The starting design is a 63-residue minibinder that sets a four-stranded sheet against a RimI-like ribosomal protein S18 acetylase from Kribbella. All structures and statements about binding here come from computation, not from experiment.

Target sequence: MTIIHLEMTSPDQLVPGNPPPSSLELTEVGPEAAAEIGDLYRQTWEPLATGGRLTWSDGQWADELAPPTIHTWVATVHGDAAGFAELSVEPEGVVGIVVFGLVPTYQGRGFGAAFLTEVIRTAWTLADPTTRVWLQTSSTDHPHALPNYRRRGFQILKRTS

Starting design: MKNYKVLRWTEYPDLDGNHTLLRFLLQDPDDKDLIWILRIKIDKETGEVSVMFYEHGYPEEEQ

Here is the predicted structure of the unmutated complex.
């Protein structure tokens, strides 16, 4: 398994995706949403047989969602939870997109570009100022993931095994 | 045994207020871009401790 490390070092590097094909809303959630987040995670990554959080309990998810440095957003399409992103504020204005994904129902339908665009815009607002946005993805992630990240202006830093 | 560098740590309560959580952001001594989370959960009444250690950014290795 190969891990691909990506970064964005200026908000000007963002290349916005096309608008979503229908209304896409982002709602920030906290530890009270642990069951929903865990379910979205399993729907997204269980079919790929990838992801170290597939066995997490609701309590473990709640513990992950609660720190003041973690910001988690649920994406909804017509009231349906479509996916989520977990963002981490780190020292020196660094923001990580720790988890980003859509459930299979909403994959390959044009929502990923729009969702990622809004997540990146959010990341650039979370620190004072944000100096760097990073993410990591694996060779076993959804085949559209890396192309989507690169199209939004992320640059590959390195690959590790 | 590795000597990790603590980049930041945070103390926070769990949802029900029954535990104290400590979350450490740790830099790997061999790869500065490899970040780990150490999470310690302490029962306020009993002192029982549970510990999680996992990779930040990319979750624990899949099986």
């Amino acid at each position: 398994m190969t891990i691909i490390h990506l970064e964005m070092t200026s908000p000007d590097q963002l290349v916005p995706g096309n608008p979503p094909p229908s209304s896409l809303e982002l709602t920030e959630v906290g530890p009270e949403a642990a069951a929903e987040i865990g379910d979205l995670y399993r729907q997204t990554w269980e079919p790929l047989a990838t992801g170290g959080r597939l066995t997490w309990s609701d309590g473990q998810w709640a513990d992950e969602l609660a720190p003041p440095t973690i910001h988690t957003w649920v994406a909804t399409v017509h009231g349906d939870a479509a996916g989520f992103a977990e963002l981490s504020v780190e020292p020196e204005g660094v923001v990580g997109i720790v988890v980003f994904g859509l459930v299979p129902t909403y994959q390959g339908r044009g929502f990923g570009a729009a969702f990622l665009t809004e997540v990146i815009r959010t990341a650039w607002t979370l620190a004072d100022p944000t100096t760097r946005v990073w993410l990591q993805t694996s060779s076993t992630d959804h085949p559209h993931a890396l192309p989507n990240y690169r199209r939004r202006g992320f640059q590959i830093l390195k690959r590790t095994s | 045994m590795k000597n990790y560098k603590v980049l930041r740590w945070t103390e926070y309560p769990d949802l029900d207020g029954n535990h104290t959580l400590l979350r450490f952001l740790l830099q790997d001594p061999d790869d500065k871009d490899l970040i780990w989370i150490l999470r310690i959960k302490i029962d306020k009444e009993t002192g029982e401790v549970s510990v999680m250690f996992y990779e930040h950014g990319y979750p624990e290795e899949e099986q």

The binder's sheet lies across an acidic target helix. Binder Arg23, Arg39 and Tyr54 meet target Glu64, while binder Tyr12, Leu21 and Lys41 gather around target Asp63. Binder Arg8, Leu25 and His56 meet a target strand at Glu90. One binder loop reaches target Lys158, and the binder's C-terminal tail runs beside target Thr50 to Arg53. Each variant carries substitutions in the binder and is compared with the incumbent, the best design up to that point.

Combining p.Thr10His with p.Pro59Arg makes the modelled interaction much weaker. Thr10 on the first strand rests against target Pro68, and Pro59 in the tail against target Gly52 and Arg53. The variant cannot be placed reliably. Arginine may repel target Arg53, but its effect cannot be separated from that of the histidine.

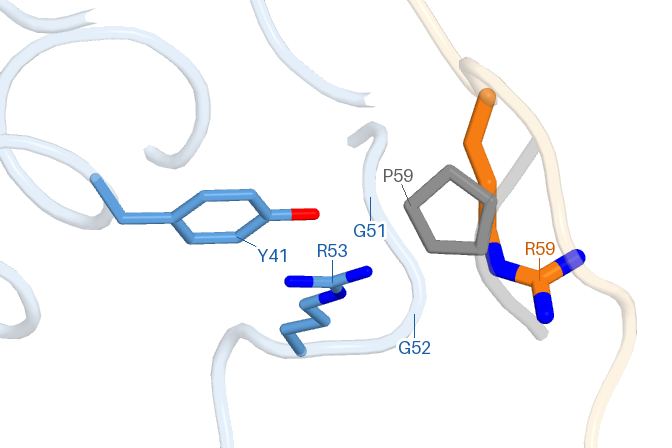
The p.Pro59Arg site, overlaid on the earlier pose, with the old side chain gray, the new one orange and target Tyr41, Gly51, Gly52 and Arg53 blue. The close-ups each come from a single predicted structure, whose polar contacts are dashed; a bond that most other predictions lack is treated as absent in the text.

With p.Asp31Glu, the design is far less likely to bind, by the model. Binder loop residue Asp31 forms a salt bridge with target Lys158, and no dependable pose emerges once it is replaced. Glutamate keeps the charge and adds one methylene, suggesting that reach or loop geometry matters here.

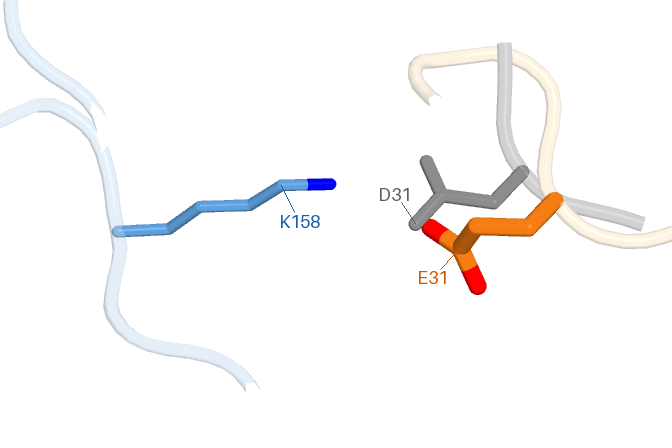
The p.Asp31Glu site beside target Lys158, overlaid on the earlier pose.

The pair p.Val6Ile and p.Tyr58His sharply weakens the modelled interaction. Val6, on the first strand, has no consistent target contact, whereas Tyr58 in the tail lies against target Ile3 and Ser138. The variant's placement is uncertain, and the contacts do not reveal which substitution is responsible.

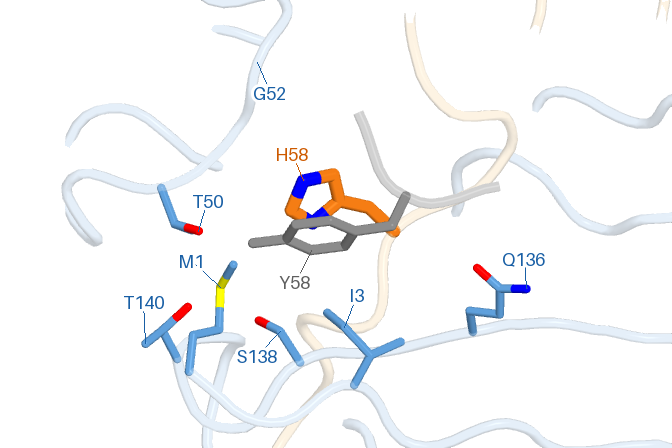
The p.Tyr58His site near target Ile3, Gln136 and Ser138, overlaid on the earlier pose.

After p.Arg8Gln, the modelled interaction gets much stronger. On the first strand, Arg8 hydrogen-bonds to the backbone of target Val89 and leans on target Glu90 and Pro91. Glutamine keeps the hydrogen bond and the proline contact but leaves Glu90. A shorter side chain may make the same bond at lower cost, although the contacts alone do not explain so large a gain. This variant becomes the incumbent.

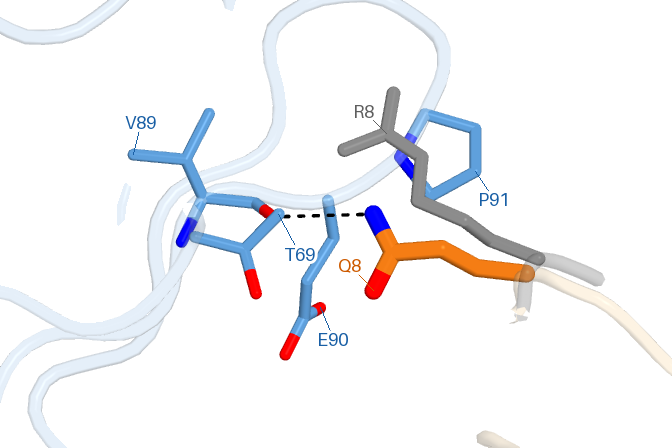
The p.Arg8Gln site with target Thr69, Val89, Glu90 and Pro91.

A variant carrying p.Gln8His and p.Met52His is much less likely to bind, by the model. It replaces both the glutamine bonded to target Val89 and the fourth-strand methionine that covers target Trp56 and Gln60, and it has no trustworthy pose. A rigid imidazole may imitate either side chain poorly.

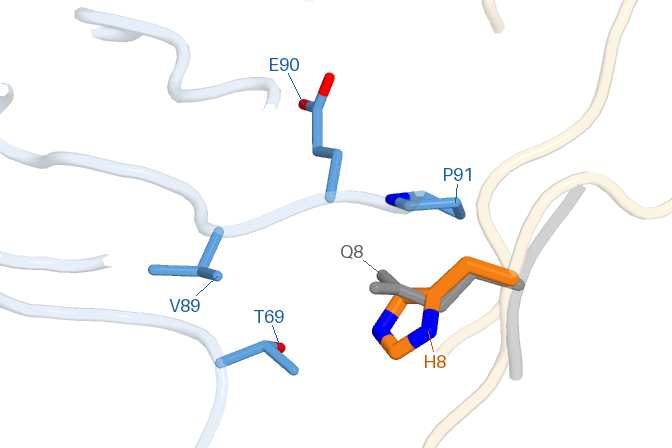
The p.Gln8His site near target Val89, Glu90 and Pro91, overlaid on the earlier pose.

The substitution p.Arg39Met leaves the modelled interaction far weaker. From the third strand, Arg39 hydrogen-bonds to the backbone of target Gln60 and forms a salt bridge with target Glu64. Methionine does neither, and simply rests on target Asp63. The binder shifts and its His56 gains a hydrogen bond to target Ser88, apparently too little to compensate.

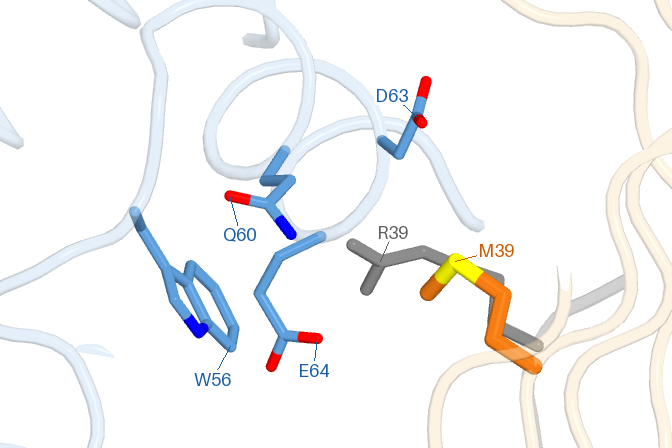
The p.Arg39Met site with target Trp56, Gln60, Asp63 and Glu64.

By the model, p.Tyr54Leu makes binding much less likely. Tyr54 on the fourth strand lies against target Trp56 and hydrogen-bonds to target Glu64. Leucine offers neither an aromatic face nor a hydroxyl, a plausible reason why the variant finds no well-defined position.

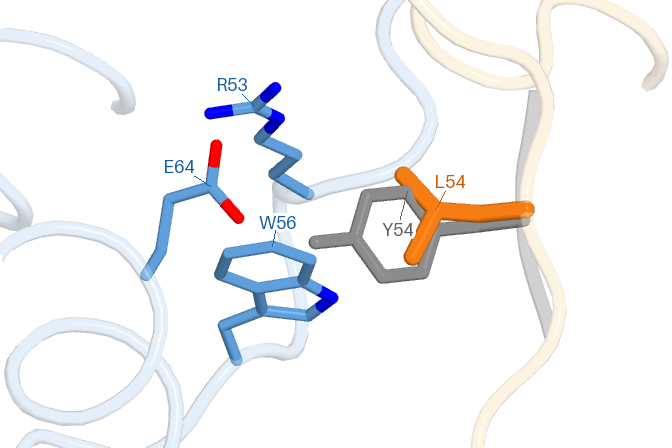
The p.Tyr54Leu site with target Arg53, Trp56 and Glu64.

Together, p.Met52Tyr and p.Tyr58His give a much weaker modelled interaction. Unlike methionine, Tyr52 misses target Trp56 and only grazes target Gln60. In a shifted pose, binder residue 58 moves to target Tyr41 and Trp45 and bonds backbone to backbone with target Val98. Binder Arg39 loses its hydrogen bond to target Gln60 and its packing against Glu64. That disturbance may explain the result, but either substitution could cause it.

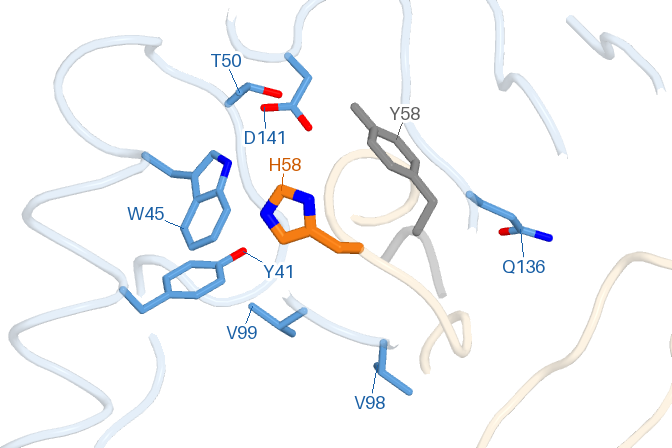
The p.Tyr58His site with target Tyr41, Trp45 and Val98.

The design with p.Leu7Tyr and p.Pro59Ile is less likely to bind, by the model. On the first strand, tyrosine turns a marginal contact with target Pro91 into packing against Glu90 and Pro91. Binder residue 59 leaves target Gly52 and just brushes Gln136, as the pose moves and binder Asp33 gains a backbone hydrogen bond to that glutamine. Losing proline's rigidity may contribute, though neither substitution is tested alone.

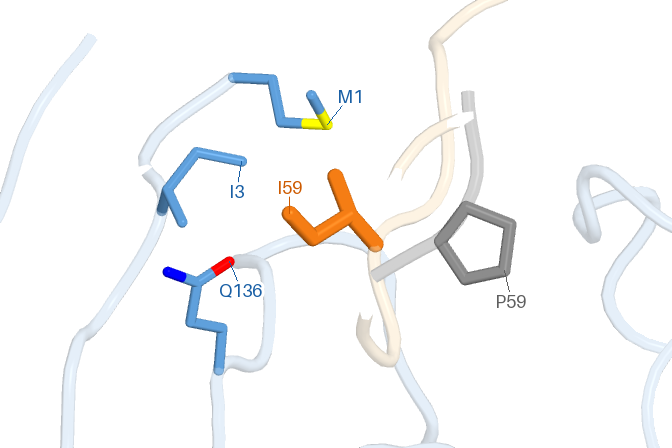
The p.Pro59Ile site near target Met1, Ile3 and Gln136, with the old binder overlaid on the new pose.

The substitution p.Lys41Glu greatly weakens the modelled interaction. Lys41 on the third strand forms a salt bridge with target Asp63. Glutamate would bring two carboxylates together, and their repulsion probably accounts for the lack of a reliable pose.

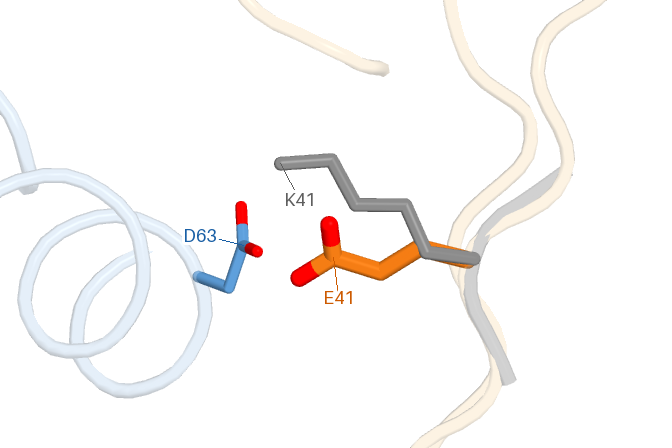
The p.Lys41Glu site beside target Asp63, overlaid on the earlier pose.

With p.Arg23Met, the modelled interaction gets much weaker. Arg23 on the second strand forms an ion pair with target Glu64 while lying along target Pro67 and Ile70. Methionine could supply nonpolar contact, yet the variant's position is unresolved, suggesting a need for the positive charge.

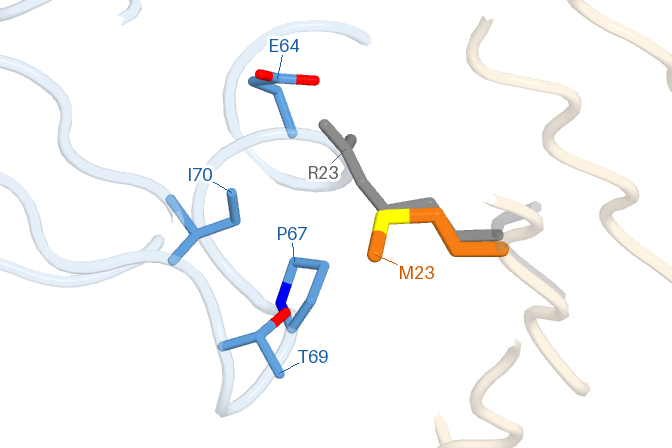
The p.Arg23Met site with target Glu64, Pro67 and Ile70.

Pairing p.Gln8Tyr with p.Arg23Glu makes binding far less likely, by the model. No credible pose results. Glutamate would face the like charge of target Glu64, and tyrosine may not reproduce glutamine's bond to target Val89. The preceding variant suggests that losing Arg23 could suffice, leaving tyrosine's effect unknown.

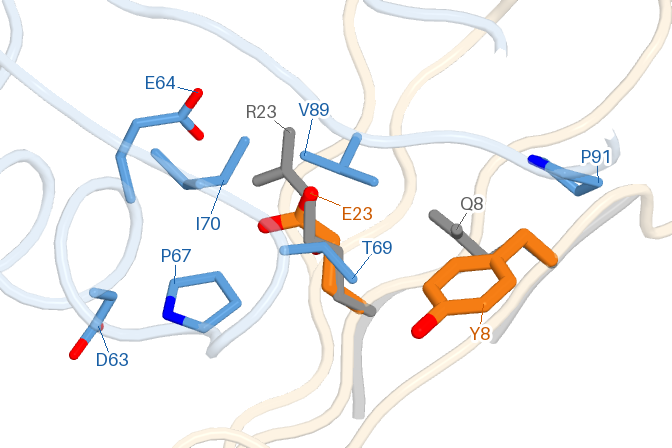
The p.Gln8Tyr and p.Arg23Glu sites near target Glu64, Val89 and Pro91, overlaid on the earlier pose.

With p.Leu25Tyr, the modelled interaction is far weaker. Tyrosine keeps this second-strand position's contact with target Glu90 and adds hydrogen bonds to target Thr69 and Ser88. Binder His56 also bonds to that serine, but the pose shifts and binder Tyr58 leaves target Ser138. Accommodating the larger ring may cost more than the new bonds return.

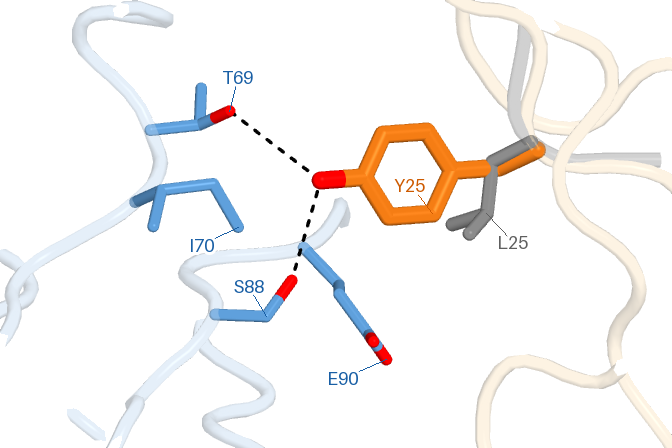
The p.Leu25Tyr site with target Thr69, Ser88 and Glu90.

The substitution p.Ile35Leu strengthens the modelled interaction. Ile35 on the third strand has no persistent target contact, whereas leucine lightly touches target Glu90 and Trp134. Binder His56 gains a hydrogen bond to target Ser88, and binder Pro59 reaches target Ile3. Moving the side-chain branch outward may improve the fit. Leu35 joins Gln8 in the incumbent.

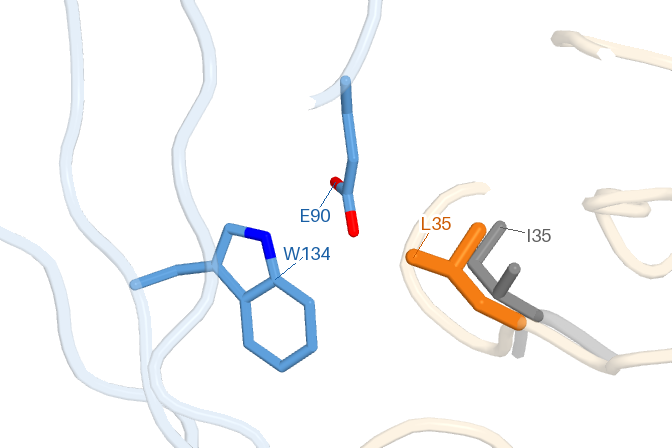
The p.Ile35Leu site with target Glu90 and Trp134.

With p.Asp14Ser and p.Glu62Gln, the design is more likely to bind, by the model. Binder loop residue 14 remains at the fringe of target Asp63. In the tail, Glu62 only skims target Leu48 and Thr50, whereas Gln62 hydrogen-bonds to target Tyr149 and the backbone of Ile97 and Val98, and rests against target Thr137. Binder Pro59 and Glu60 gain backbone hydrogen bonds with target Ser138 and Trp45, respectively. A neutral amide may let the tail settle, and serine may ease repulsion from target Asp63. Their contributions are not separated, and both carry forward.

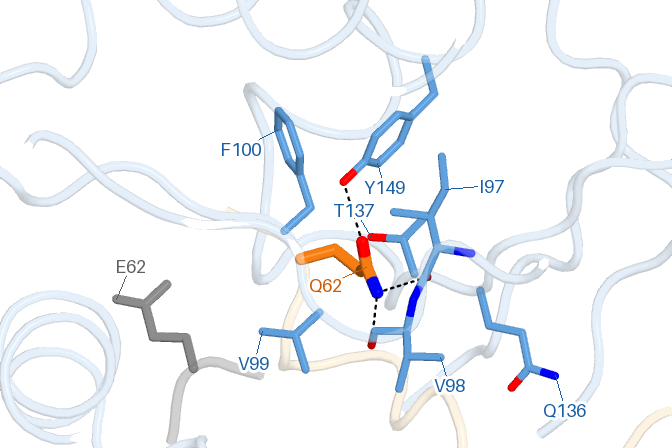
The p.Glu62Gln site near target Ile97, Val98 and Tyr149, with the old binder overlaid on the new pose.

After p.Leu15Pro, the modelled interaction is about the same. This loop position keeps its contact with target Pro31 and adds Ala62 and Ala66. In the shifted pose, binder Ser14 bonds to target Asp63, but binder Tyr12 and Lys41 stop packing against it. Gains and losses seem to cancel, and Leu15 stays.

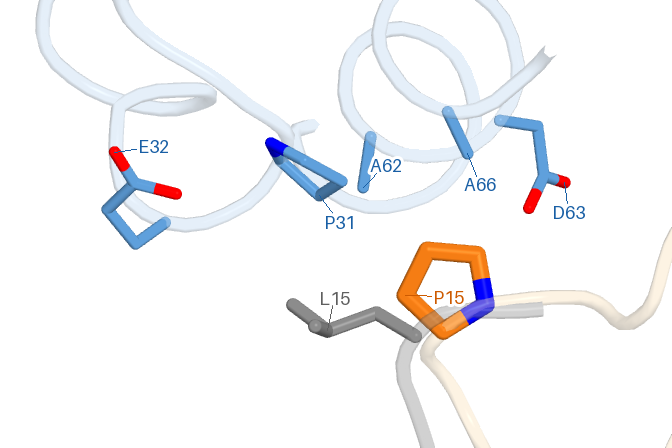
The p.Leu15Pro site with target Pro31, Ala62 and Ala66.

The p.Tyr58Phe variant is about as likely to bind as the incumbent, by the model. The ring moves from target Gly52 to Gly51, and the unchanged result suggests that the hydroxyl contributes little here. The incumbent is retained.

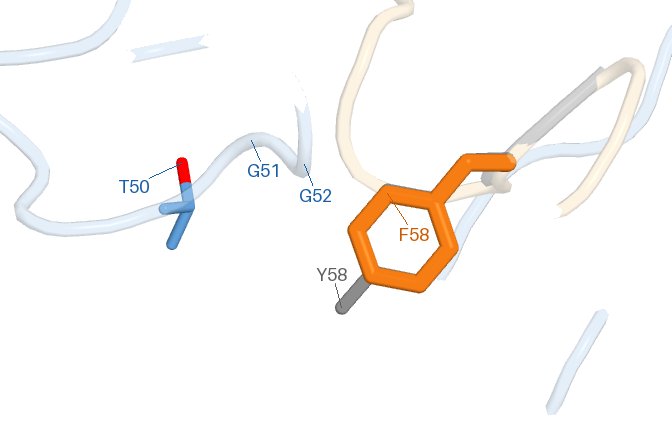
The p.Tyr58Phe site with target Thr50, Gly51 and Gly52.

Combining p.Met52Leu with p.Tyr58Gln leaves the modelled interaction essentially unchanged. Leucine keeps target Trp56 but loses Gln60, while glutamine hydrogen-bonds to the backbone of target Gly52. Binder Asp33 reaches target His5, and binder Pro59 loses its bond to target Ser138. The pair appears tolerated but is not kept.

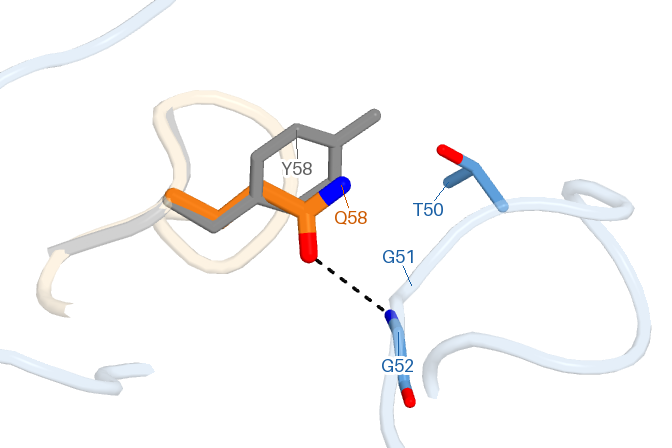
The p.Tyr58Gln site with target Thr50, Gly51 and Gly52.

With p.Glu61Arg, the modelled interaction holds roughly steady. Glu61 in the tail forms a salt bridge with target Arg53 and hydrogen bonds with target Tyr41, Gly52 and Phe100, whereas arginine merely grazes target Ile3 and Thr160. The contacts do not explain why this loss costs so little. Glu61 remains.

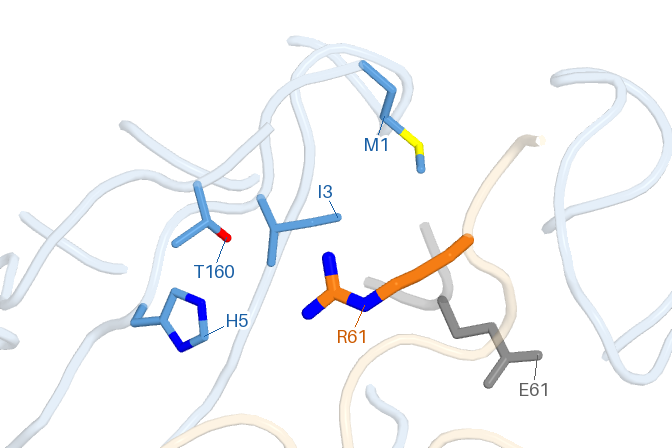
The p.Glu61Arg site near target Ile3 and Thr160, with the old binder overlaid on the new pose.

The best design overall carries p.Arg8Gln, p.Asp14Ser, p.Ile35Leu and p.Glu62Gln. Its interface is confidently predicted, and its modelled interaction is much stronger than that of the starting design.

Final design: MKNYKVLQWTEYPSLDGNHTLLRFLLQDPDDKDLLWILRIKIDKETGEVSVMFYEHGYPEEQQ

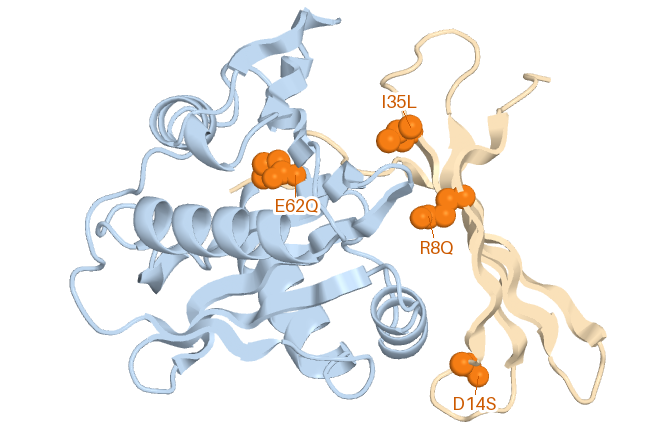
The final complex, with the target pale blue, the binder pale orange and side chains that differ from the start as orange spheres.

The predictions favor a binder that meets target Asp63 and Glu64 with positive side chains, here Arg23, Arg39 and Lys41, and with a tyrosine at 54 that also covers target Trp56. They favor glutamine at binder position 8 for the backbone of target Val89, a short acid at 31 for target Lys158, and leucines at 25 and 35 near target Glu90 and Trp134. Neutral Ser14 and Gln62 are favored as a pair. In the final design, binder positions 15, 58 and 61 tolerate the changes tried, as does position 52 with leucine alongside Gln58. The predictions argue against removing or reversing the positive charges facing the acidic helix, lengthening Asp31, replacing Tyr54 with leucine, or putting tyrosine at 25, even though it adds hydrogen bonds.